# Antitoxin and a three-helix minibinder: questions at the interface

The target is Antitoxin, and the sequence shown may be one domain of it.

Target sequence: METYDIYFKEGTDFANKGFSLKDKAKAIRMAEDMLAERKGYVKDFVGGTISVMCKETKEEVWSKLIEEV

Starting binder sequence: SKQERAEILDAIKNRVLEKNPNMTEDERDEFQYFFVTQMGSGGKAILMSSELSAFAEKLAKKPQFAYLVDDFIDVARSMGFDVGLN

This is the structural model for those sequences.
Amino acid sequence: METYDIYFKEGTDFANKGFSLKDKAKAIRMAEDMLAERKGYVKDFVGGTISVMCKETKEEVWSKLIEEV
Amino acid sequence: SKQERAEILDAIKNRVLEKNPNMTEDERDEFQYFFVTQMGSGGKAILMSSELSAFAEKLAKKPQFAYLVDDFIDVARSMGFDVGLN
Repeated sequence: METYDIYFKEGTDFANKGFSLKDKAKAIRMAEDMLAERKGYVKDFVGGTISVMCKETKEEVWSKLIEEV
Repeated sequence: SKQERAEILDAIKNRVLEKNPNMTEDERDEFQYFFVTQMGSGGKAILMSSELSAFAEKLAKKPQFAYLVDDFIDVARSMGFDVGLN
């Protein structure tokens, strides 16, 4: 069973928010909503990336730069 | 520390989920999303009871999550926080 996490990265620094979802599309929509609304940890990682990764395959299935607005 | 704050928040979140085993997968996903987006800390190393009380108020205002408020307050209190609604 494949599960998906949302991660934040800025340069060599990381943080993860540490919850898993079974639904890839839902994980991507949540990550998009976090980015669009500047929710949660997005504000702390401006200049870095937000991504959705499959935990089992280690593939990054979605990624966006966190741009300053 | 930031790590201690994150561990405490994660423990509270998971305890609430444990007390509510009949939640659907969608409800669990949405609750966890709501929790982490409201309780996130970019630079904070300390977790304040006032933050947890503010989150309890936000839970109470969401019809889909209002039933979790008593469990959330109980869990937070069991971990030593002076949490309650106004």

All the structures and binding outcomes below are computed by models, not measured, so experiments could tell a different story.

## E30Y and T37D

What happens when two mutations on binder helix 2 come together, E30Y and T37D? E30 only grazes the target's M30, while T37 rests against the target's M34 and K39.

Result: The variant is predicted to bind worse, and the running best stays as it is. The model does not settle on a trustworthy arrangement, so no new contacts can be read. A charged D37 probably suits the greasy M34 poorly, but the pair leaves the blame unassigned.

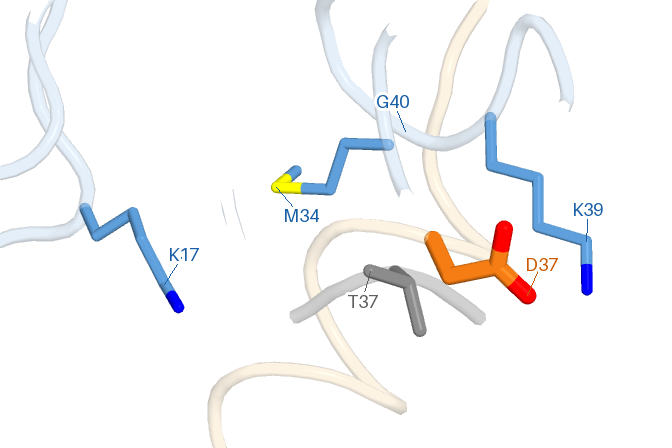
T37D on the binder, with the old side chain in gray, the new one in orange and the target's K17, M34, K39 and G40 in blue. Each close-up shows one of several predicted models, with close polar atoms joined by dashes; the description keeps to bonds found in a majority of the models.

## Q32V and V36T

Can helix 2 trade polarity between two positions, with Q32V and V36T? Binder Q32 lies against the target's F19, and V36 against K17 and F19.

Result: Predicted binding is worse, so neither mutation is kept. The pose is too uncertain to show what V32 and T36 touch. T36 is more polar than valine, which may suit F19 less well, though the two changes are not separated.

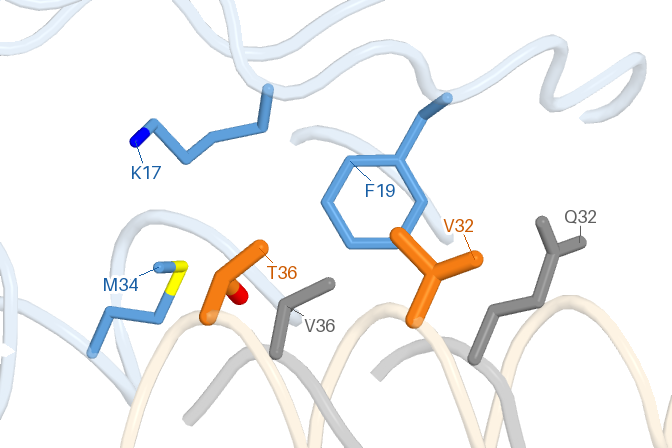
Q32V and V36T, with the target's K17, F19 and M34.

## Y33L and G42S

What if Y33L on helix 2 is paired with G42S in the loop that follows? Binder Y33 packs against the target's M30 and M34 and hydrogen-bonds to D33. G42 offers a backbone hydrogen bond to the target's D44.

Result: This variant, too, is predicted to bind worse and is set aside. Its contacts cannot be placed with confidence. Leucine is greasy but cannot hydrogen-bond to D33, a plausible cost, while the share due to G42S is unknown.

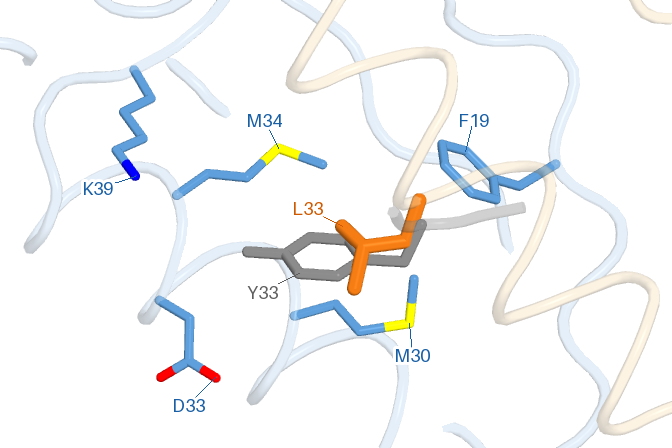
Y33L, with the target's F19, M30, D33, M34 and K39.

## Y33V

How does Y33V fare as a single mutation? The tyrosine it replaces still packs on the target's M30 and M34 and hydrogen-bonds to D33.

Result: The variant is predicted to bind worse, and Y33 remains. Here the loss belongs to this position alone. The new pose is unreliable, but valine is smaller than tyrosine and has neither ring nor hydroxyl, so it likely fills less space and cannot replace the hydrogen bond.

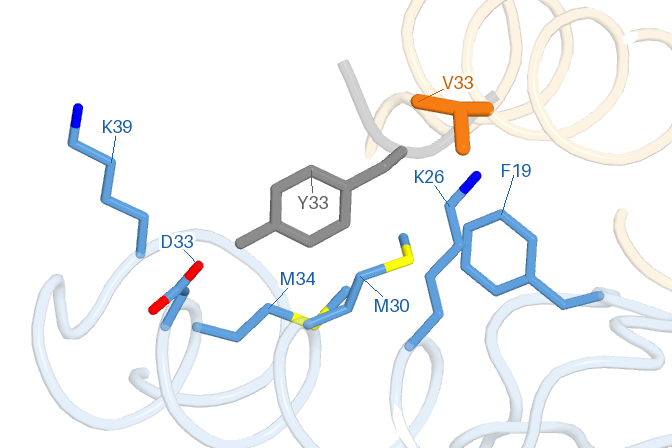
Y33V, with the target's F19, K26, M30, D33, M34 and K39.

## M48L

Does M48L, on binder helix 3, matter to a target that M48 does not steadily touch?

Result: It is predicted to bind better, and M48L joins the running best. L48 makes no steady target contact either. Elsewhere, binder L9 now packs on the target's Y41, V36 on F8 and Y33 on D33, while Y33 loses its hydrogen bond to D33, V36 leaves K17 and T37 leaves K39. The effect is probably indirect, through the binder's own packing.

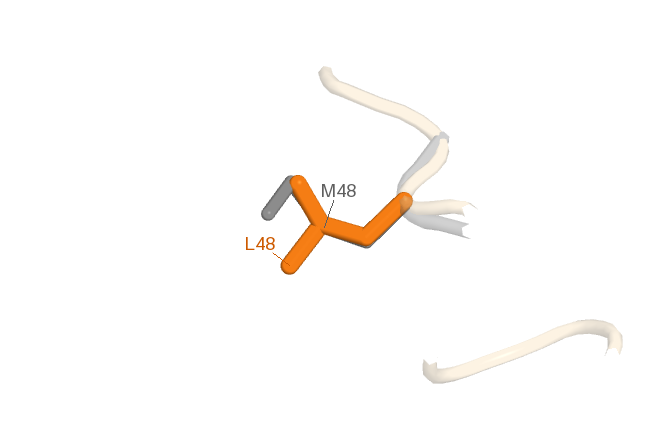
M48L, with the old binder laid onto the new pose and no target residue close enough to be drawn.

## G42K

What does G42K do in the loop, where G42 makes a backbone hydrogen bond to the target's D44?

Result: Predicted binding is far worse, and G42 stays. No dependable pose emerges. Lysine's charge could in principle attract D44, so the likelier problem is its bulk where glycine has no side chain at all.

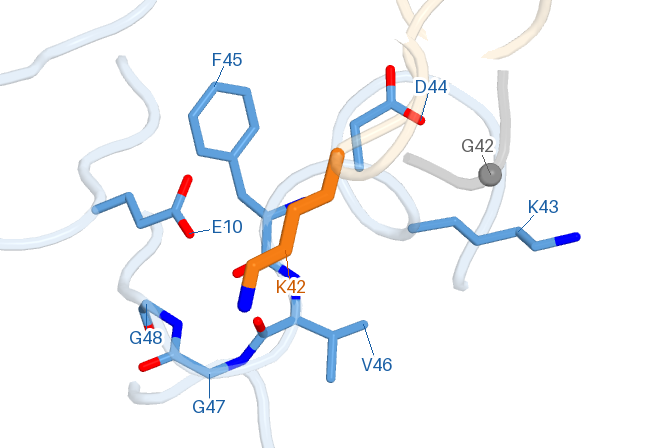
G42K laid onto the earlier design's pose, with the target's E10, K43, D44, F45, V46, G47 and G48.

## D10F and Y33E

How do D10F on helix 1 and Y33E on helix 2 fare together? Binder D10 lightly touches the target's K17 and G18. Y33 now packs against F19, M30, D33 and M34.

Result: The pair is predicted to bind far worse and is dropped, with no contacts the model can vouch for. E33 would bring a negative charge beside the target's negative D33, a likely source of repulsion. D10F may contribute as well.

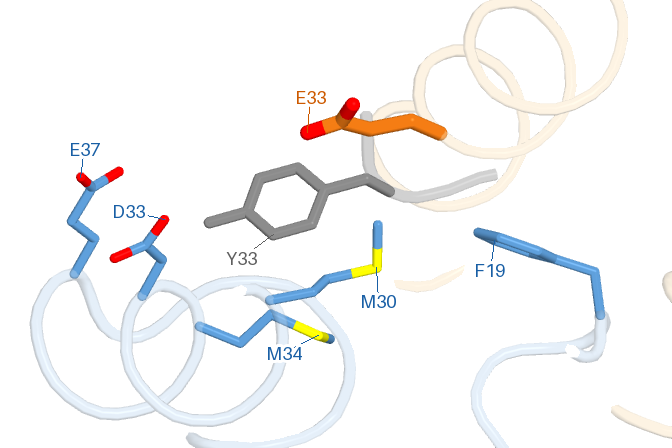
Y33E, with the target's F19, M30, D33, M34 and E37.

## Y33F and G40A

Is the ring enough at position 33? This variant combines Y33F with G40A, at the end of helix 2. Y33 packs on the target's F19, M30, D33 and M34, and binder G40 lightly touches the target's G40, Y41 and D44.

Result: It is predicted to bind far worse, and the running best is unchanged. The new interface is not resolved. Phenylalanine keeps the ring but drops the hydroxyl, which may matter beside polar D33. G40A could equally be responsible.

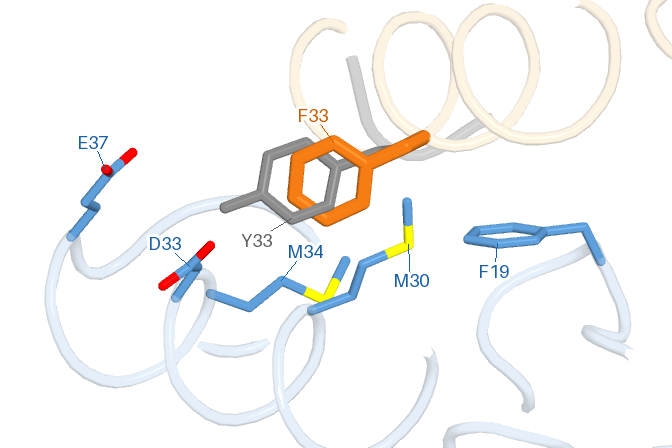
Y33F, with the target's F19, M30, D33, M34 and E37.

## Y33L and V36D

What follows from Y33L and V36D, two mutations on the same helix? Y33 packs on the target's F19, M30, D33 and M34. V36 packs on F8, F19, M34 and Y41, and its backbone pairs with that of Y41.

Result: Predicted binding drops far below the running best, which keeps both original residues. The modelled pose is not reliable. D36 would set a charge among largely greasy target residues, a probable penalty, though Y33L changes at the same time.

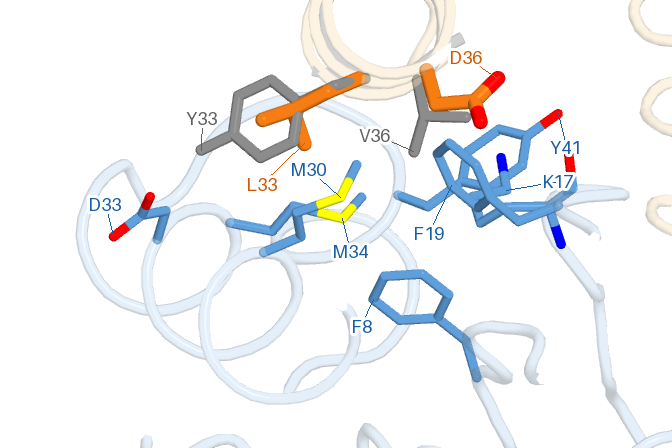
Y33L and V36D, with the target's F8, K17, F19, M30, D33, M34 and Y41.

## E25Q

Does the charge at binder position 25 count? E25Q alters a helix 2 residue that makes only slight contact with the target's K22.

Result: The variant is predicted to bind worse, so E25 is retained. Q25 still makes only slight contact with K22, and binder S41 gains a hydrogen bond to D44. Losing a negative charge near a positive lysine is the likeliest reason.

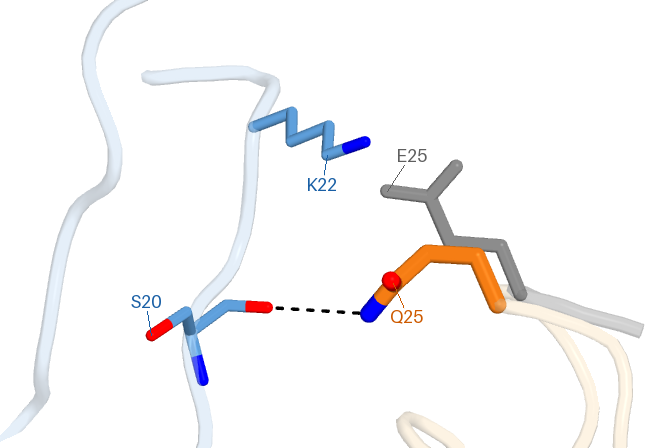
E25Q, with the target's S20 and K22.

## K2R and G43R

Can two arginines, K2R on helix 1 and G43R in the loop, serve near the target's acidic residues? Binder K2 forms a salt bridge with E10 and hydrogen-bonds to the backbone of D44. G43 makes a backbone hydrogen bond to D44.

Result: The variant is predicted to bind worse and goes no further. Its pose is unsettled. K2R preserves the positive charge, so charge loss is not the explanation. The bulk of G43R may be, but the pair does not prove it.

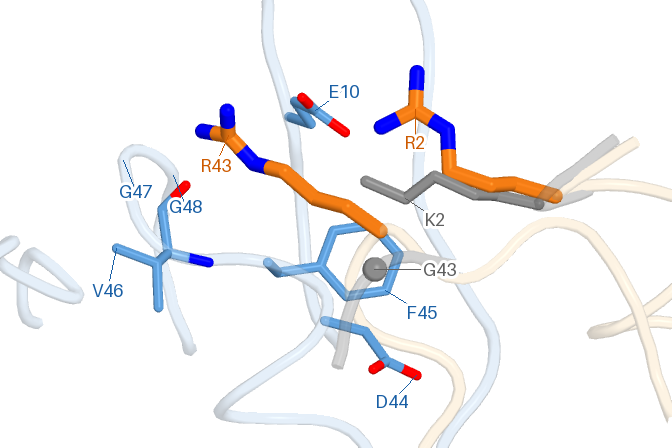
K2R and G43R laid onto the earlier design's pose, with the target's E10, D44, F45, V46, G47 and G48.

## Q32W and Y33N

What if the large side chain moves one place along, with Q32W and Y33N? Q32 packs on the target's F19, and Y33 on F19, M30, D33 and M34.

Result: The change is predicted to bind far worse, and both original residues stay. Nothing firm can be said about the new contacts. N33 is small and polar and lacks a ring to cover M30 and M34, a likely loss that W32 does not make good.

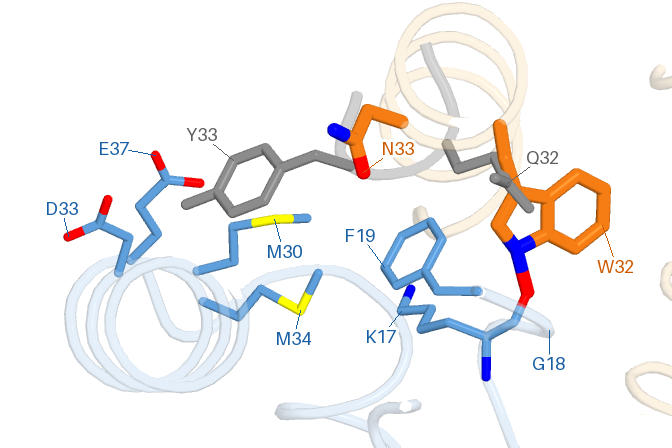
Q32W and Y33N, with the target's K17, G18, F19, M30, D33, M34 and E37.

## Q3L and F35K

How do Q3L on helix 1 and F35K on helix 2 behave together? Binder Q3 packs on the target's F14, and F35 just reaches Y41.

Result: Predicted binding is far worse, and neither mutation is carried forward. The model gives no pose worth reading. Lysine gives up the aromatic ring near Y41, which may hurt, but Q3L is not ruled out as the cause.

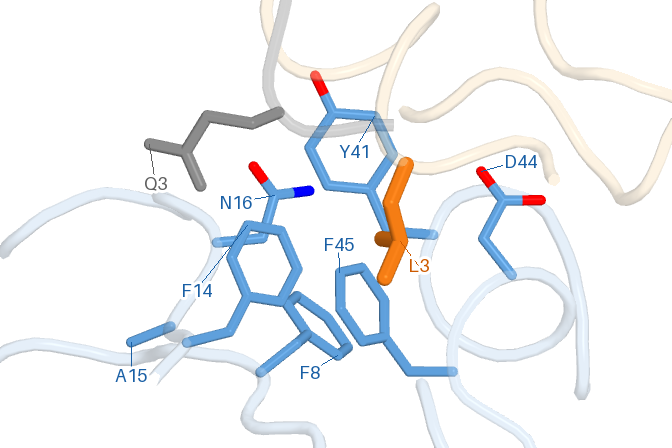
Q3L laid onto the earlier design's pose, with the target's F8, F14, A15, N16, Y41, D44 and F45.

## A6Y and E51V

What does a larger residue do on helix 1? A6Y comes with E51V on helix 3. Binder A6 packs on the target's N16, and E51 has no steady target contact.

Result: The variant is predicted to bind better, and both mutations enter the running best. Y6 packs on N16, Y41, D44 and F45 and hydrogen-bonds to D44. Binder K2 now packs on D44 and F45, and S41 contacts D44 through its side chain instead of its backbone. Tyrosine's size and hydroxyl plausibly help, while V51 still touches nothing on the target and its share is unknown.

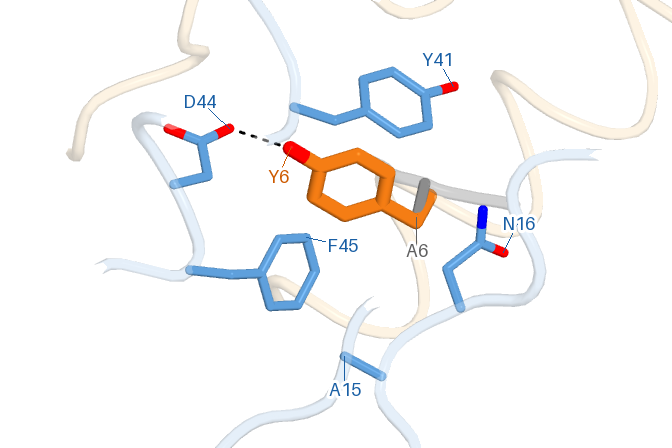
A6Y, with the target's A15, N16, Y41, D44 and F45.

## Q3L and Y6R

Would a positive charge serve at position 6? Here Y6R joins Q3L. Y6 packs on the target's N16, Y41, D44 and F45 and hydrogen-bonds to D44, while Q3 has slight contact with F14 and A15.

Result: The pair is predicted to bind far worse, and Q3 and Y6 both stay. The pose is not dependable. Arginine could attract D44 but has no aromatic ring to lay against Y41 and F45, which may be the greater loss. Q3L clouds the reading.

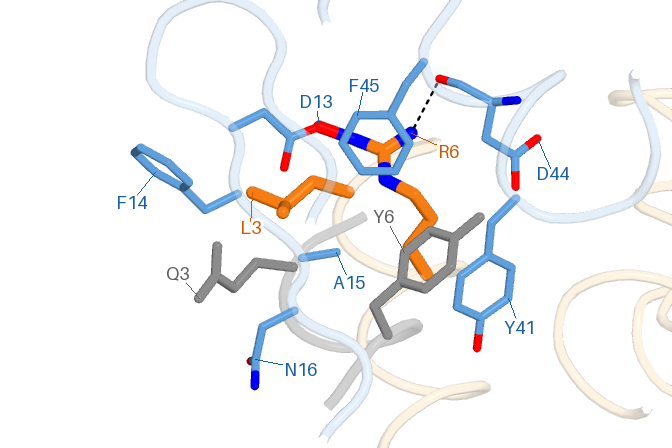
Q3L and Y6R, with the target's D13, F14, A15, N16, Y41, D44 and F45.

## E27Q and S50D

Can mutations away from the target matter? E27Q on helix 2 and S50D on helix 3 replace residues with no steady target contact.

Result: This variant is predicted to bind better, and both mutations are carried forward. Neither new residue touches the target steadily. Binder K2 and Q3 now pack on D13, and Q3 hydrogen-bonds to the backbone of F14. In exchange, K2 leaves D44, Y6 leaves N16 and S41 loses its hydrogen bond to D44. The contacts do not show how the mutations cause this, or which one matters.

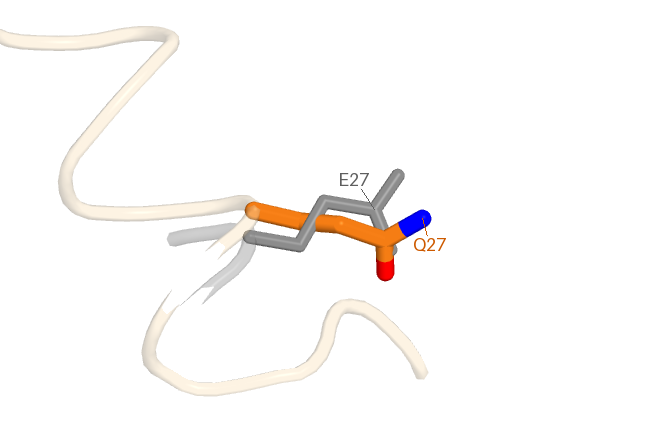
E27Q, with no target residue close enough to be drawn.

## D10N and Q38F

Does D10 need its charge? D10N is tested with Q38F on helix 2. Binder D10 hydrogen-bonds to Y41 and to the backbones of N16 and K17, and packs on N16. Q38 barely meets the target's E37 and K39.

Result: It is predicted to bind far worse, and D10 and Q38 remain. N10 still hydrogen-bonds to N16, Y41 and the backbone of K17, and F38 only grazes G40. Q3 gives up D13 and its hydrogen bond to F14's backbone, packing on F14 instead. These shifts do not clearly explain so large a drop.

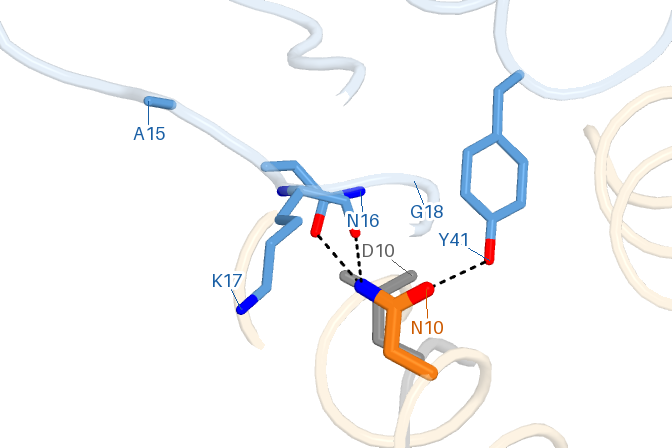
D10N, with the target's A15, N16, K17, G18 and Y41.

## D26A and F35L

What do D26A and F35L change on helix 2? Binder D26 forms a salt bridge with the target's K26, and F35 packs on Y41.

Result: Predicted binding is far worse, and the running best keeps both residues. A26 has no steady target contact, whereas L35 still packs on Y41. Q3 also loses D13, and D10 loses its contacts with N16. The missing salt bridge is a likely factor, but F35L may add to the damage.

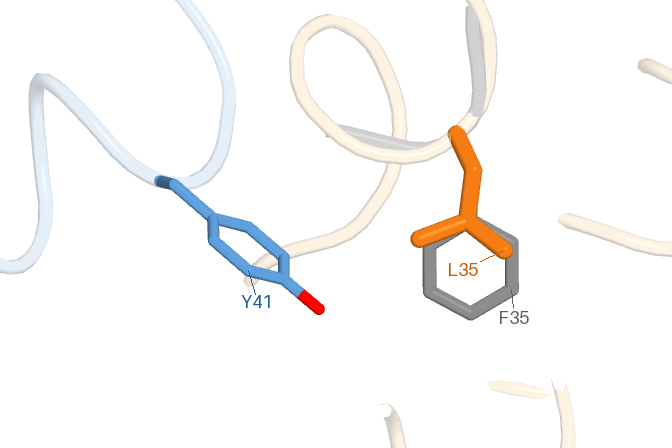
F35L, with the target's Y41.

## K2N and D26Q

Can uncharged polar residues stand in at two charged positions, with K2N and D26Q? Binder K2 bridges to the target's E10, packs on D13 and F45 and hydrogen-bonds to the backbone of D44. D26 bridges to K26.

Result: The variant is predicted to bind worse, and neither mutation is adopted. N2 and Q26 both lack steady target contacts, and D10 loses its hydrogen bonds to Y41 and the backbone of K17. Two lost salt bridges offer a reasonable explanation, without dividing the cost between them.

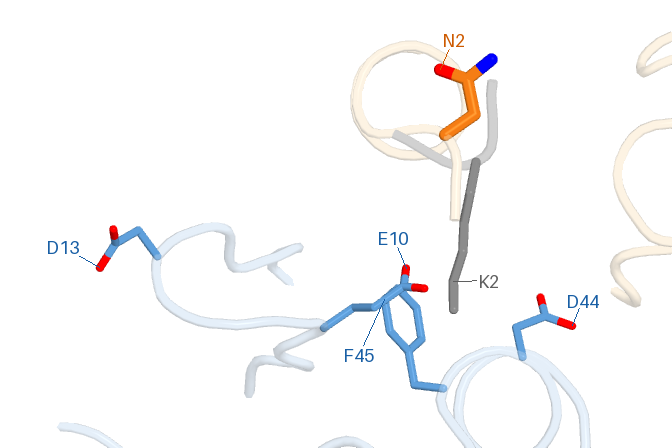
K2N, with the target's E10, D13, D44 and F45.

## The design that remains

The overall best is the starting design plus M48L, A6Y, E51V, E27Q and S50D. It is predicted to bind far better than the start, with a confidently modelled interface.

Final binder sequence: SKQERYEILDAIKNRVLEKNPNMTEDQRDEFQYFFVTQMGSGGKAILLSDVLSAFAEKLAKKPQFAYLVDDFIDVARSMGFDVGLN

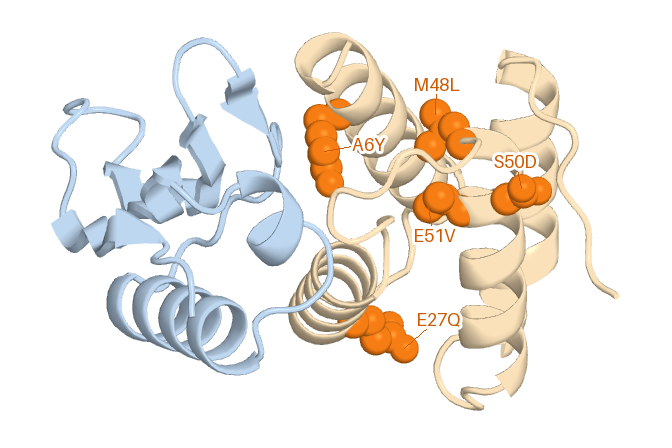
The whole final complex, with the target in pale blue, the binder in pale orange and the side chains that differ from the start as orange spheres.

## What does this target want from a binder?

The predictions favor a helix 2 that keeps Y33 against the target's M30, D33 and M34. Every replacement tried there is predicted to do worse, and Y33V shows it alone. A ring and a hydroxyl together seem to suit the site. Next to it, V36 fits the greasy patch of F8, M34 and Y41, where polar or charged substitutes fare poorly in combination with other changes.

Charge should complement the target. Negative E25 and D26 suit K22 and K26, and positive K2 suits E10. Only E25Q tests this alone.

On helix 1, the predictions favor a tyrosine at position 6, near Y41, D44 and F45, and a polar Q3 near D13 and F14. D10 is also best left alone, though the evidence for all three comes from paired mutations.

In the loop, G42 is best kept small, as G42K shows by itself, and G43 may be similar. Finally, residues that never touch the target still deserve attention: M48L alone is predicted to help, so a binder's own packing may shape the surface it presents.